Researcher: A lone tryptophan sits on a helix at the binding site of our target, a type II toxin-antitoxin system RelE/ParE family toxin from Streptomyces. The binder is an antibody Fv.

The target sequence is: MYELRYDPIIETVWDSLPDQARDRFDRAILAACEDPFGTTEPYGIDDGITRTLVLPETAAVLLVSHAPRKILRILQITHLG

The starting binder is: VH: QVQLVQSGAEVKKPGASVKVSCKASGYLYDFLYSHWVRQAPGQGLEWMGRIRLSGKLIKYAPRLQDRVTMTRDTSTSTVYMELSSLRSEDTAVYYCAREEYEDGKPKLVWGQGTTVTVSS VL: DVVMTQSPLSLPVTLGQPASISCKSSQSVVNSDGNNYLNWFQQRPGQSPRRLIYKASNRESGVPDRFSGSGSGTDFTLKISRVEAEDVGVYYCMQDLNGIGTFGQGTRLEIK

Co-folded model of the target and the binder:
């Protein structure tokens, strides 16, 4: 399991999602913390660490690191609708 | 494995307030919810509310929303439930529970319970 | 307000026999994602509650496979295929659609 990190601004966006969109995003982030490369796609050019997670209501940009610890960082959340 | 330890038993008079704590050990995802559930002697379970560990998303049982306040302290991995304007019917065991994941499956982890007695 | 009604309220069972508990909600507990937000809890004498079933039919980690949940919409059932002595306690259904929980009144399971 990857540890999860995000700045206060990301927390604010996450908290502002409608309940059902947030519930779906919560579950998708858990899946990404278990298997970031199997549950996400490259963000633009595949640099091996920057990922995108796309759901019907939201999209996110994620950063994956392995050293010194396994960390998944949420860089951006966009509410699509 | 996460363990939840609650604060000790309390005896209160009607009209007072009580604040019960629930401290978690181990790493926690900040977006998971903690719940408070109470049980009066000989009665069933009553859900009181939930708080996201981030502390900004809180939902209370409508029956209690005017008297219950839930807060958290992320530096100590502790959530709190405060119930004000206590009445004798608030005498109960107060449980905290926290959403966790074990082997990819969801699991609720429970505290040991805190007995609150409201008597004149 | 959602009302959760359990039956029976008292359930004496012979060891090794099946048990079945019904739960009815006053409103549908189905989310737009198609899932039923209905949970089953067990409370053994003198212990904290524990969740057995989430989303109507999924067993929580560590729950024996003799426990199963079924149903949809407003009508749900918890079944114990072969009751063991450790199953004595009170069983609660609980809906949590939209993040606000409501428990049923409980069903006391006892060994005859």
């Amino acid at each position: 399991m990857y540890e999860l990190r995000y700045d206060p601004i990301i927390e604010t966006v996450w908290d502002s999602l409608p309940d059902q969109a947030r519930d779906r995003f919560d579950r998708a982030i858990l899946a990404a913390c278990e298997d970031p490369f199997g549950t996400t796609e490259p963000y633009g050019i595949d640099d091996g660490i920057t990922r995108t997670l796309v759901l019907p209501e939201t999209a996110a940009v994620l950063l994956v690191s392995h050293a010194p610890r396994k960390i998944l960082r949420i860089l951006q959340i966009t509410h699509l609708g | 494995q996460v363990q939840l330890v609650q604060s000790g038993a309390e005896v209160k008079k009607p009209g007072a307030s009580v604040k019960v704590s629930c401290k978690a050990s181990g790493y926690l995802y900040d977006f998971l919810y903690s719940h408070w559930v109470r049980q009066a002697p000989g009665q069933g379970l009553e859900w009181m509310g939930r708080i996201r560990l981030s502390g900004k998303l809180i939902k209370y049982a409508p029956r209690l929303q005017d008297r219950v306040t839930m807060t958290r302290d992320t530096s100590t991995s502790t959530v709190y439930m405060e119930l004000s304007s206590l009445r004798s019917e608030d005498t109960a065991v107060y449980y905290c529970a926290r959403e966790e994941y074990e082997d990819g499956k969801p699991k609720l982890v429970w505290g040991q319970g805190t007995t609150v007695t409201v008597s004149s | 307000d959602v009302v959760m009604t359990q039956s029976p309220l008292s359930l004496p069972v012979t060891l090794g026999q099946p048990a079945s508990i019904s739960c009815k909600s006053s409103q549908s507990v189905v989310n737009s994602d198609g899932n039923n937000y209905l949970n089953w809890f067990q409370q053994r004498p003198g212990q904290s509650p524990r969740r057995l079933i989430y989303k109507a039919s999924n067993r929580e980690s560590g729950v024996p496979d003799r426990f199963s949940g079924s149903g949809s919409g407003t009508d749900f059932t918890l079944k114990i295929s072969r009751v063991e002595a450790e199953d004595v306690g009170v069983y609660y259904c609980m809906q949590d659609l939209n993040g606000i929980g409501t428990f049923g009144q409980g069903t006391r399971l006892e060994i005859k």

How do they meet?

Modeller: Every structure and binding effect here is computed, and none is measured. Numbering runs sequentially along each chain; binder residues carry VH or VL, and all others are the target's.

The tryptophan, W14, forms a largely hydrophobic patch with L4, I29 and L30, where VH F31 rests. VH Y29 covers M1, L4, L30 and C33. Nearby, VH R52 forms salt bridges with D15 and D26, VH K59 pairs with D19, and VL N31 and VL S32 hydrogen-bond to Q20. Each candidate is compared with the parent sequence, meaning the best design so far.

Researcher: Would VH F31->R with VH L57->H disrupt binding to the target?

Modeller: Yes, predicted binding is weaker. In the parent sequence, VH F31 touches L4, W14, D26, I29 and L30, while VH L57 lies against D15 and R22. The candidate cannot be placed reliably, so its contacts are unknown, and this pair alone cannot show which mutation is responsible.

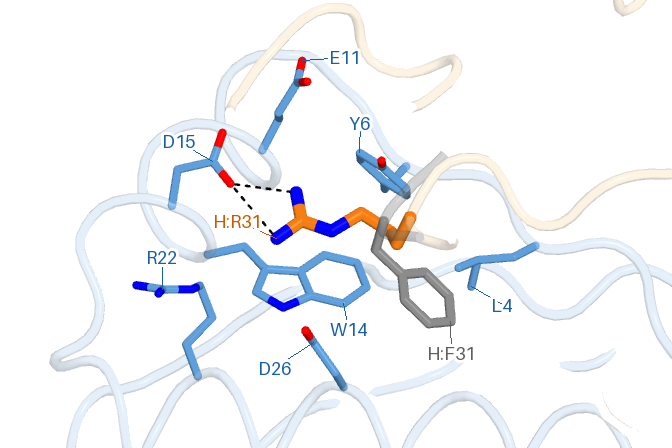
VH F31->R near target L4, W14 and D26, with the old side chain gray, the new one orange and target residues blue. Each close-up shows one of several predicted models, with close polar atoms joined by dashes; the text goes by what most predictions agree on, which may be fewer bonds.

Researcher: Tighter or looser binding after VH R52->D?

Modeller: Much looser, by prediction. This CDR-H2 arginine leans on W14 and R22 and pairs with D15 and D26. No trustworthy arrangement emerges for the aspartate, but placing a negative charge by those carboxylates probably turns attraction into repulsion.

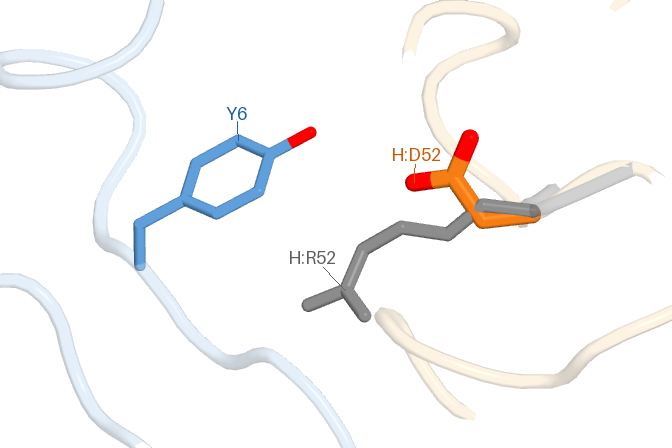
VH R52->D with target Y6, the old binder overlaid on the new pose.

Researcher: Does VH D103->N leave affinity intact?

Modeller: Predicted affinity actually increases, and this becomes the parent sequence. The CDR-H3 aspartate has no lasting contact, and asparagine only grazes E34. Removing a negative charge near that glutamate may help. Elsewhere, the VH K56 backbone gains a hydrogen bond to D15, while VL N31 lets go of Q20.

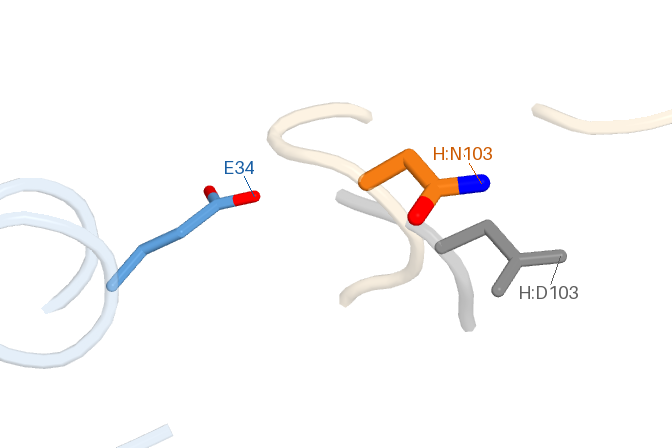
VH D103->N beside target E34.

Researcher: Would VH L57->V disrupt binding?

Modeller: No, modelled binding looks undisturbed. Valine touches D15 and R22 just as leucine does, so the smaller side chain seems sufficient. VH Y33 gains a hydrogen bond to R22, while CDR-H2 loses backbone bonds to E11 and D15. The parent sequence keeps leucine.

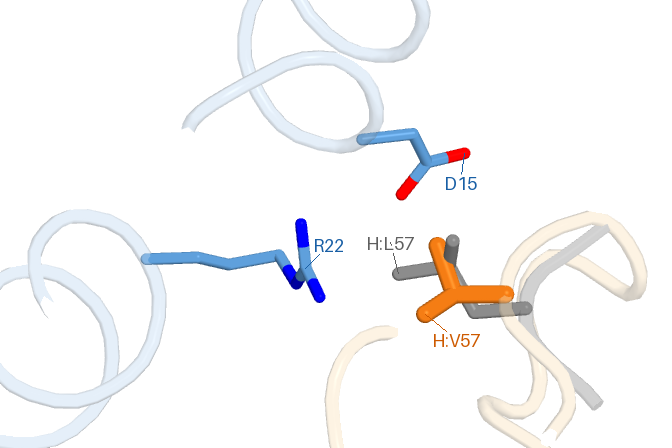
VH L57->V with target D15 and R22.

Researcher: Is binding tighter or looser with VH F31->K?

Modeller: Far looser, the prediction says. The CDR-H1 ring that spans the W14 patch is gone, and the lysine variant has no dependable placement. A flexible, charged side chain is probably costly to bury among L4, I29 and L30.

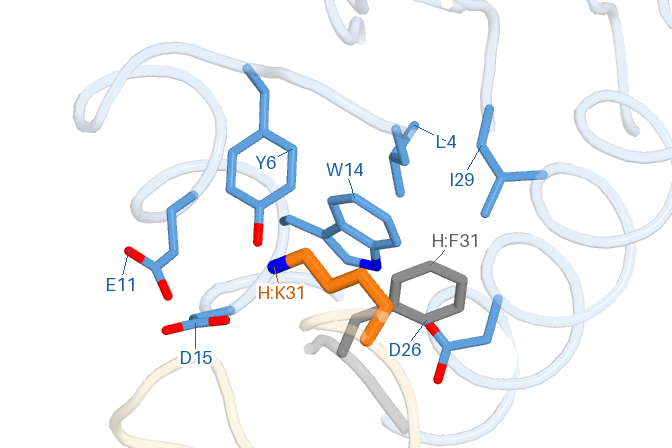
VH F31->K near target L4, W14, D26 and I29.

Researcher: Does VH F31->R on its own preserve affinity?

Modeller: No, computed affinity drops sharply. Arginine could in principle pair with D26, which phenylalanine touches, but no reliable structure supports that. As with lysine, the likely problem is exchanging a well-fitted nonpolar ring for a charge.

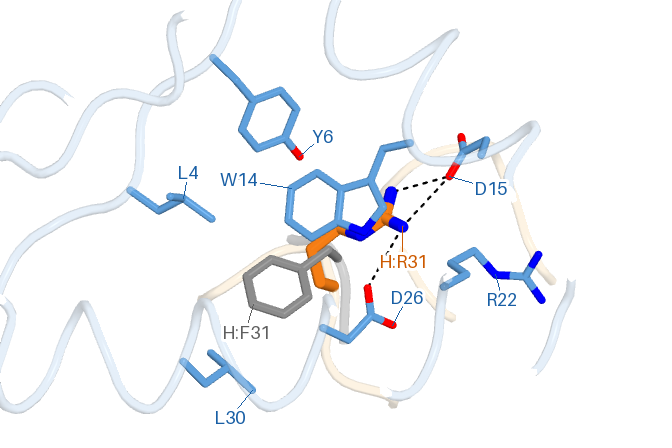
VH F31->R near target L4, W14, D26 and L30.

Researcher: Would VH G55->H plus VH L57->H disrupt binding?

Modeller: Yes, binding is predicted to weaken. VH G55 offers a backbone hydrogen bond to E11, whereas its replacement touches and hydrogen-bonds to E11 and D15. VH H57 keeps leucine's partners, D15 and R22, and adds hydrogen bonds to them. However, VH K56 loses its backbone bond to D15. Perhaps the new polar contacts do not repay the cost of displacing water.

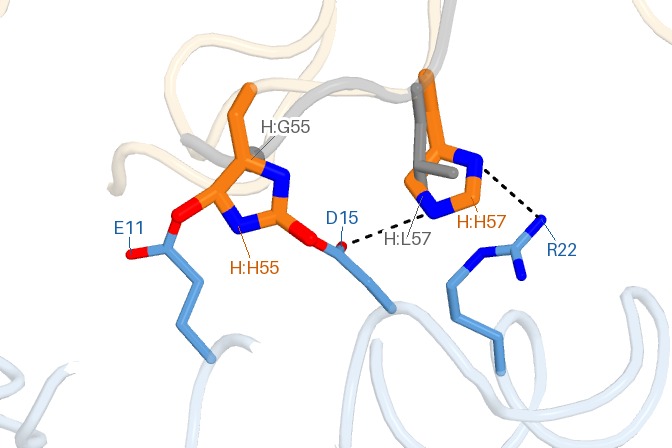
VH G55->H and VH L57->H with target E11, D15 and R22.

Researcher: Tighter or looser after VH S54->Y?

Modeller: Much looser in the model. This CDR-H2 serine hydrogen-bonds to Y6; tyrosine gives that up to lie against Y6 and E11. Its large, rigid ring may fit the space poorly.

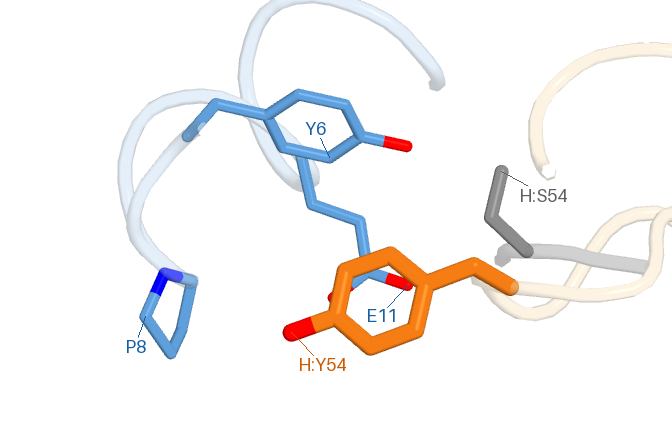
VH S54->Y with target Y6, P8 and E11.

Researcher: Does VH S54->M leave affinity unchanged?

Modeller: No, predicted affinity rises greatly, and the mutation is carried forward. Methionine also gives up the hydrogen bond to Y6, but settles against Y6, E11 and W14. A flexible, nonpolar chain apparently reaches the tryptophan where neither serine nor tyrosine does.

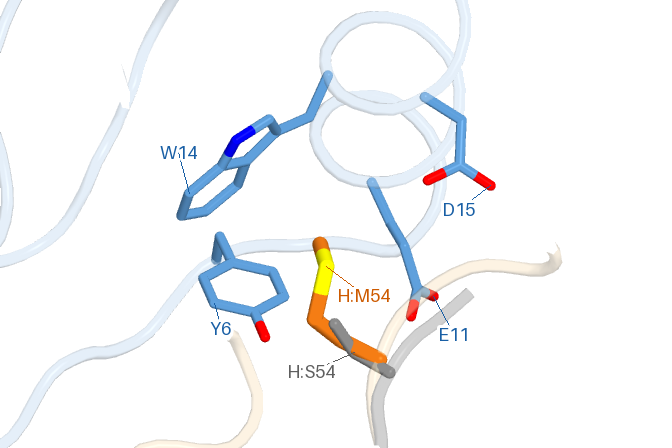
VH S54->M with target Y6, E11, W14 and D15.

Researcher: Would VH Y33->F together with VH R50->T disrupt binding?

Modeller: Yes, severely, according to the prediction. VH Y33 brushes R22 and D26, and VH R50 brushes D23; neither replacement keeps a stable contact. The salt bridge from VH K59 to D19 also disappears, as does the contact of VH L57 with D15. One or both original residues may help position their neighbours.

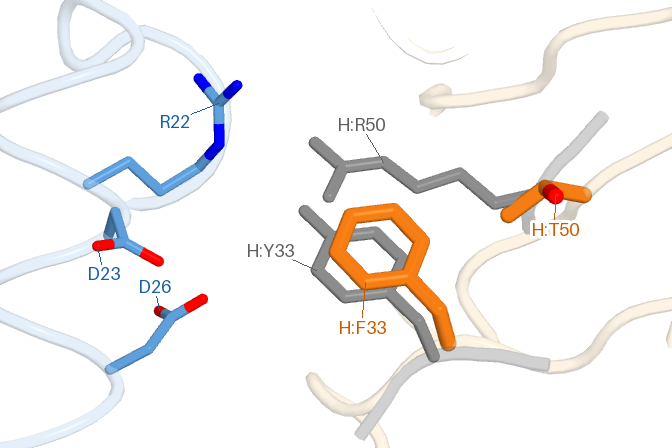
VH Y33->F and VH R50->T with target R22, D23 and D26.

Researcher: Tighter or looser with VH K107->Y and VL S32->I?

Modeller: Tighter, as computed, and both join the parent sequence. VH position 107 has no persistent target contact either way. In CDR-L1, serine hydrogen-bonds to Q20, while isoleucine bonds to it through the backbone and rests against Q20 and E57. VH L32 also gains contact with L30, and VL N98 with D19. The added packing is a plausible cause, though neither mutation can be credited separately.

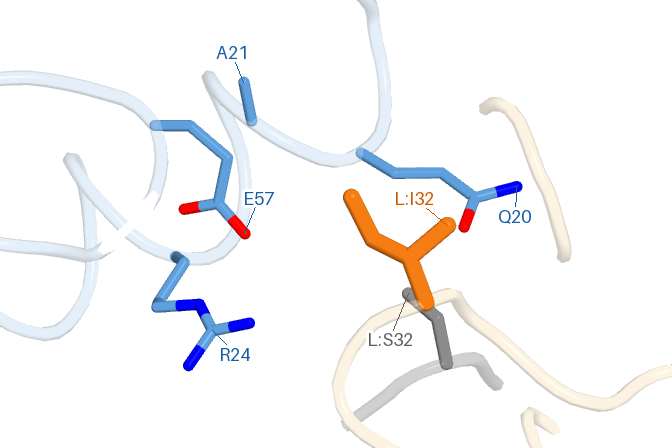
VL S32->I with target Q20, A21, R24 and E57.

Researcher: Does affinity stay intact with VH F31->L?

Modeller: No, predicted affinity falls steeply. Leucine retains W14, I29 and L30 but misses L4 and D26. The hydrogen bond from VL N31 to Q20 and the contact of VL N98 with D19 go too. Being hydrophobic seems insufficient here; the patch probably needs the breadth of the ring.

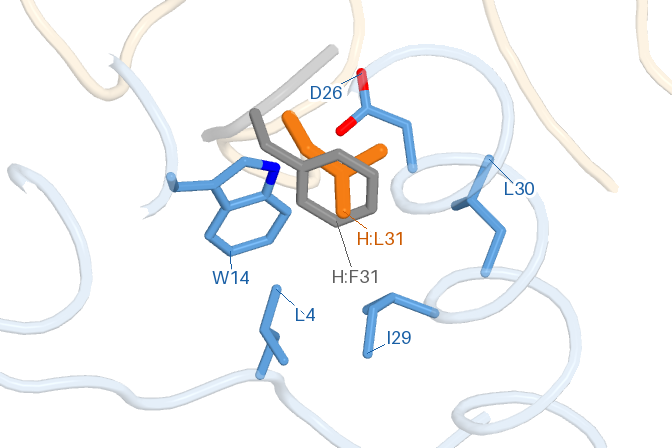
VH F31->L with target L4, W14, D26, I29 and L30.

Researcher: Would VH M54->N disrupt binding?

Modeller: Yes, modelled binding is much weaker. Asparagine hydrogen-bonds to E11 and D15 but abandons methionine's contacts with Y6 and W14. VH K56 gains a salt bridge to E11, yet the loop's backbone bonds to E11 and D15 vanish. The new polar interactions appear a poor trade for covering the aromatic residues.

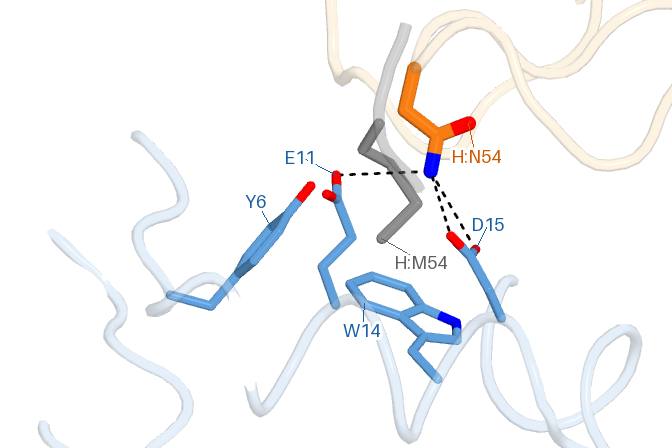
VH M54->N with target Y6, E11, W14 and D15.

Researcher: Tighter or looser after VH Y29->P and VL Y37->L?

Modeller: Far looser, by prediction. VH Y29 covers M1, L4, L30 and C33 and hydrogen-bonds to the Y2 backbone, whereas proline merely skims M1 and may distort CDR-H1. Leucine cannot make the hydrogen bond from VL Y37 to R27. CDR-L1 also sheds contacts with Q20 and E57, although VL D33 gains a salt bridge to R24. Either mutation could contribute to the decline.

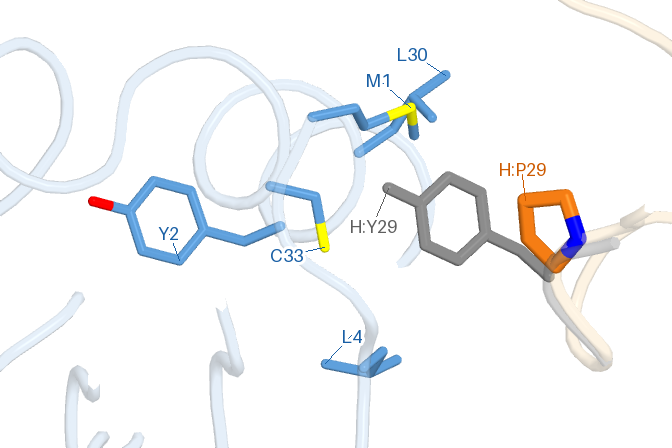
VH Y29->P with target M1, Y2, L4, L30 and C33.

Researcher: Do VH Y33->F and VH N103->D leave affinity intact?

Modeller: No, expected affinity drops. Without its hydroxyl, VH position 33 loses its light touch on R22 and D26. VH position 103 still grazes E34 but is negative again, and the VL contacts with Q20 and D19 thin out. This fits the earlier preference for asparagine, though the hydroxyl may matter too.

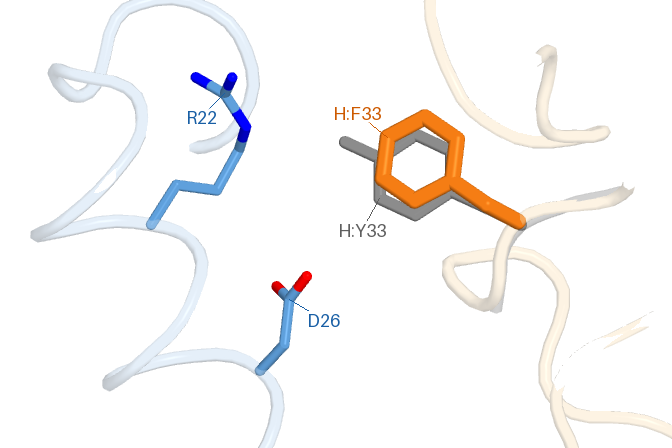
VH Y33->F with target R22 and D26.

Researcher: Would VH Y27->V disrupt binding?

Modeller: No, predicted binding is about the same, and tyrosine stays. It touches E3 and the L4 backbone in the starting design, but has no consistent contact in the parent sequence, and neither does valine. That probably explains the tolerance. Elsewhere, VH D30 gains a hydrogen bond to Y6 and VH R52 loses its salt bridge to D15.

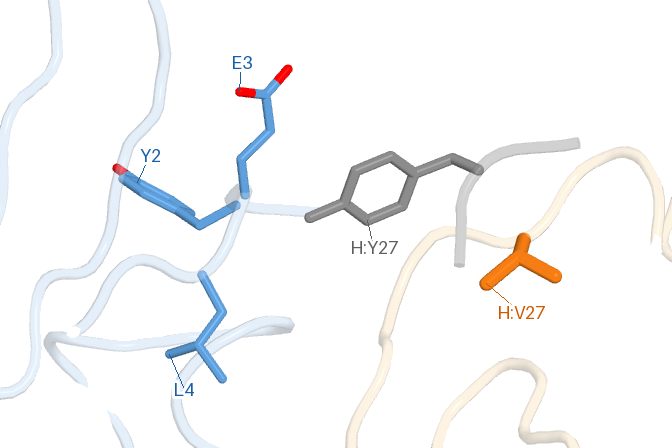
VH Y27->V with target Y2, E3 and L4.

Researcher: Tighter or looser with VH M54->S and VH E102->Y?

Modeller: Much looser in the prediction. Serine scarcely reaches E11 and loses methionine's hold on Y6 and W14. The new tyrosine only brushes E34, where glutamate has no stable contact. VL Y37 gains a hydrogen bond to D23, but VH R52 loses its bridge to D15 and VL N98 leaves D19. Given the earlier comparison of serine and methionine alone, VH M54->S is the likelier cause.

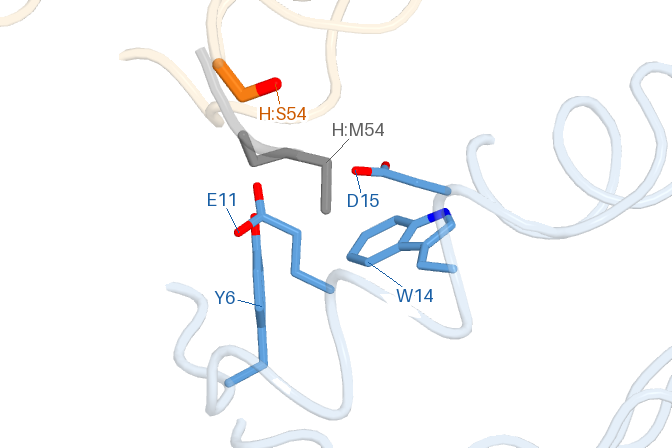
VH M54->S with target Y6, E11, W14 and D15.

Researcher: Which candidate ranks best overall?

Modeller: The one carrying VH S54->M, VH D103->N, VH K107->Y and VL S32->I, which is predicted to bind far better than the starting design and has a confidently modelled interface.

Its sequence is: VH: QVQLVQSGAEVKKPGASVKVSCKASGYLYDFLYSHWVRQAPGQGLEWMGRIRLMGKLIKYAPRLQDRVTMTRDTSTSTVYMELSSLRSEDTAVYYCAREEYENGKPYLVWGQGTTVTVSS VL: DVVMTQSPLSLPVTLGQPASISCKSSQSVVNIDGNNYLNWFQQRPGQSPRRLIYKASNRESGVPDRFSGSGSGTDFTLKISRVEAEDVGVYYCMQDLNGIGTFGQGTRLEIK

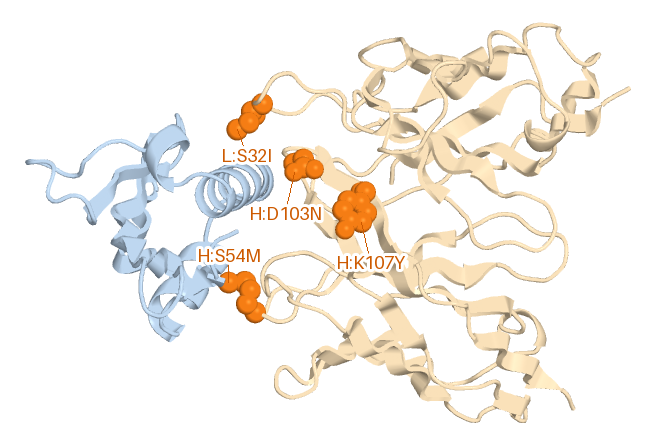
The whole final complex, with the target pale blue, the binder pale orange and side chains that differ from the start as orange spheres.

Researcher: What does this target want from a binder?

Modeller: The predictions favor well-shaped nonpolar side chains around W14: phenylalanine at VH 31, reaching across to L4, I29 and L30, and methionine at VH 54, lying against Y6 and E11. VH Y29 extends that cover toward M1 and C33.

Around this core, they favor positive charges facing the target's aspartates, with VH R52 at D15 and D26 and VH K59 at D19, and neutral asparagine at VH 103 near E34. CDR-L1 holds Q20 and R27, with VL I32 favored in combination with VH Y107. Valine is tolerated at VH 27 and VH 57.

They argue against a positive charge or the smaller leucine at VH 31, an acid at VH 52, and a small polar residue or bulky tyrosine at VH 54. Replacing VH Y29, VH Y33, VH R50, VH G55 or VL Y37 also looks risky, though that evidence comes only from paired mutations. In these models, new side-chain hydrogen bonds to E11 and D15 are no substitute for close packing on W14.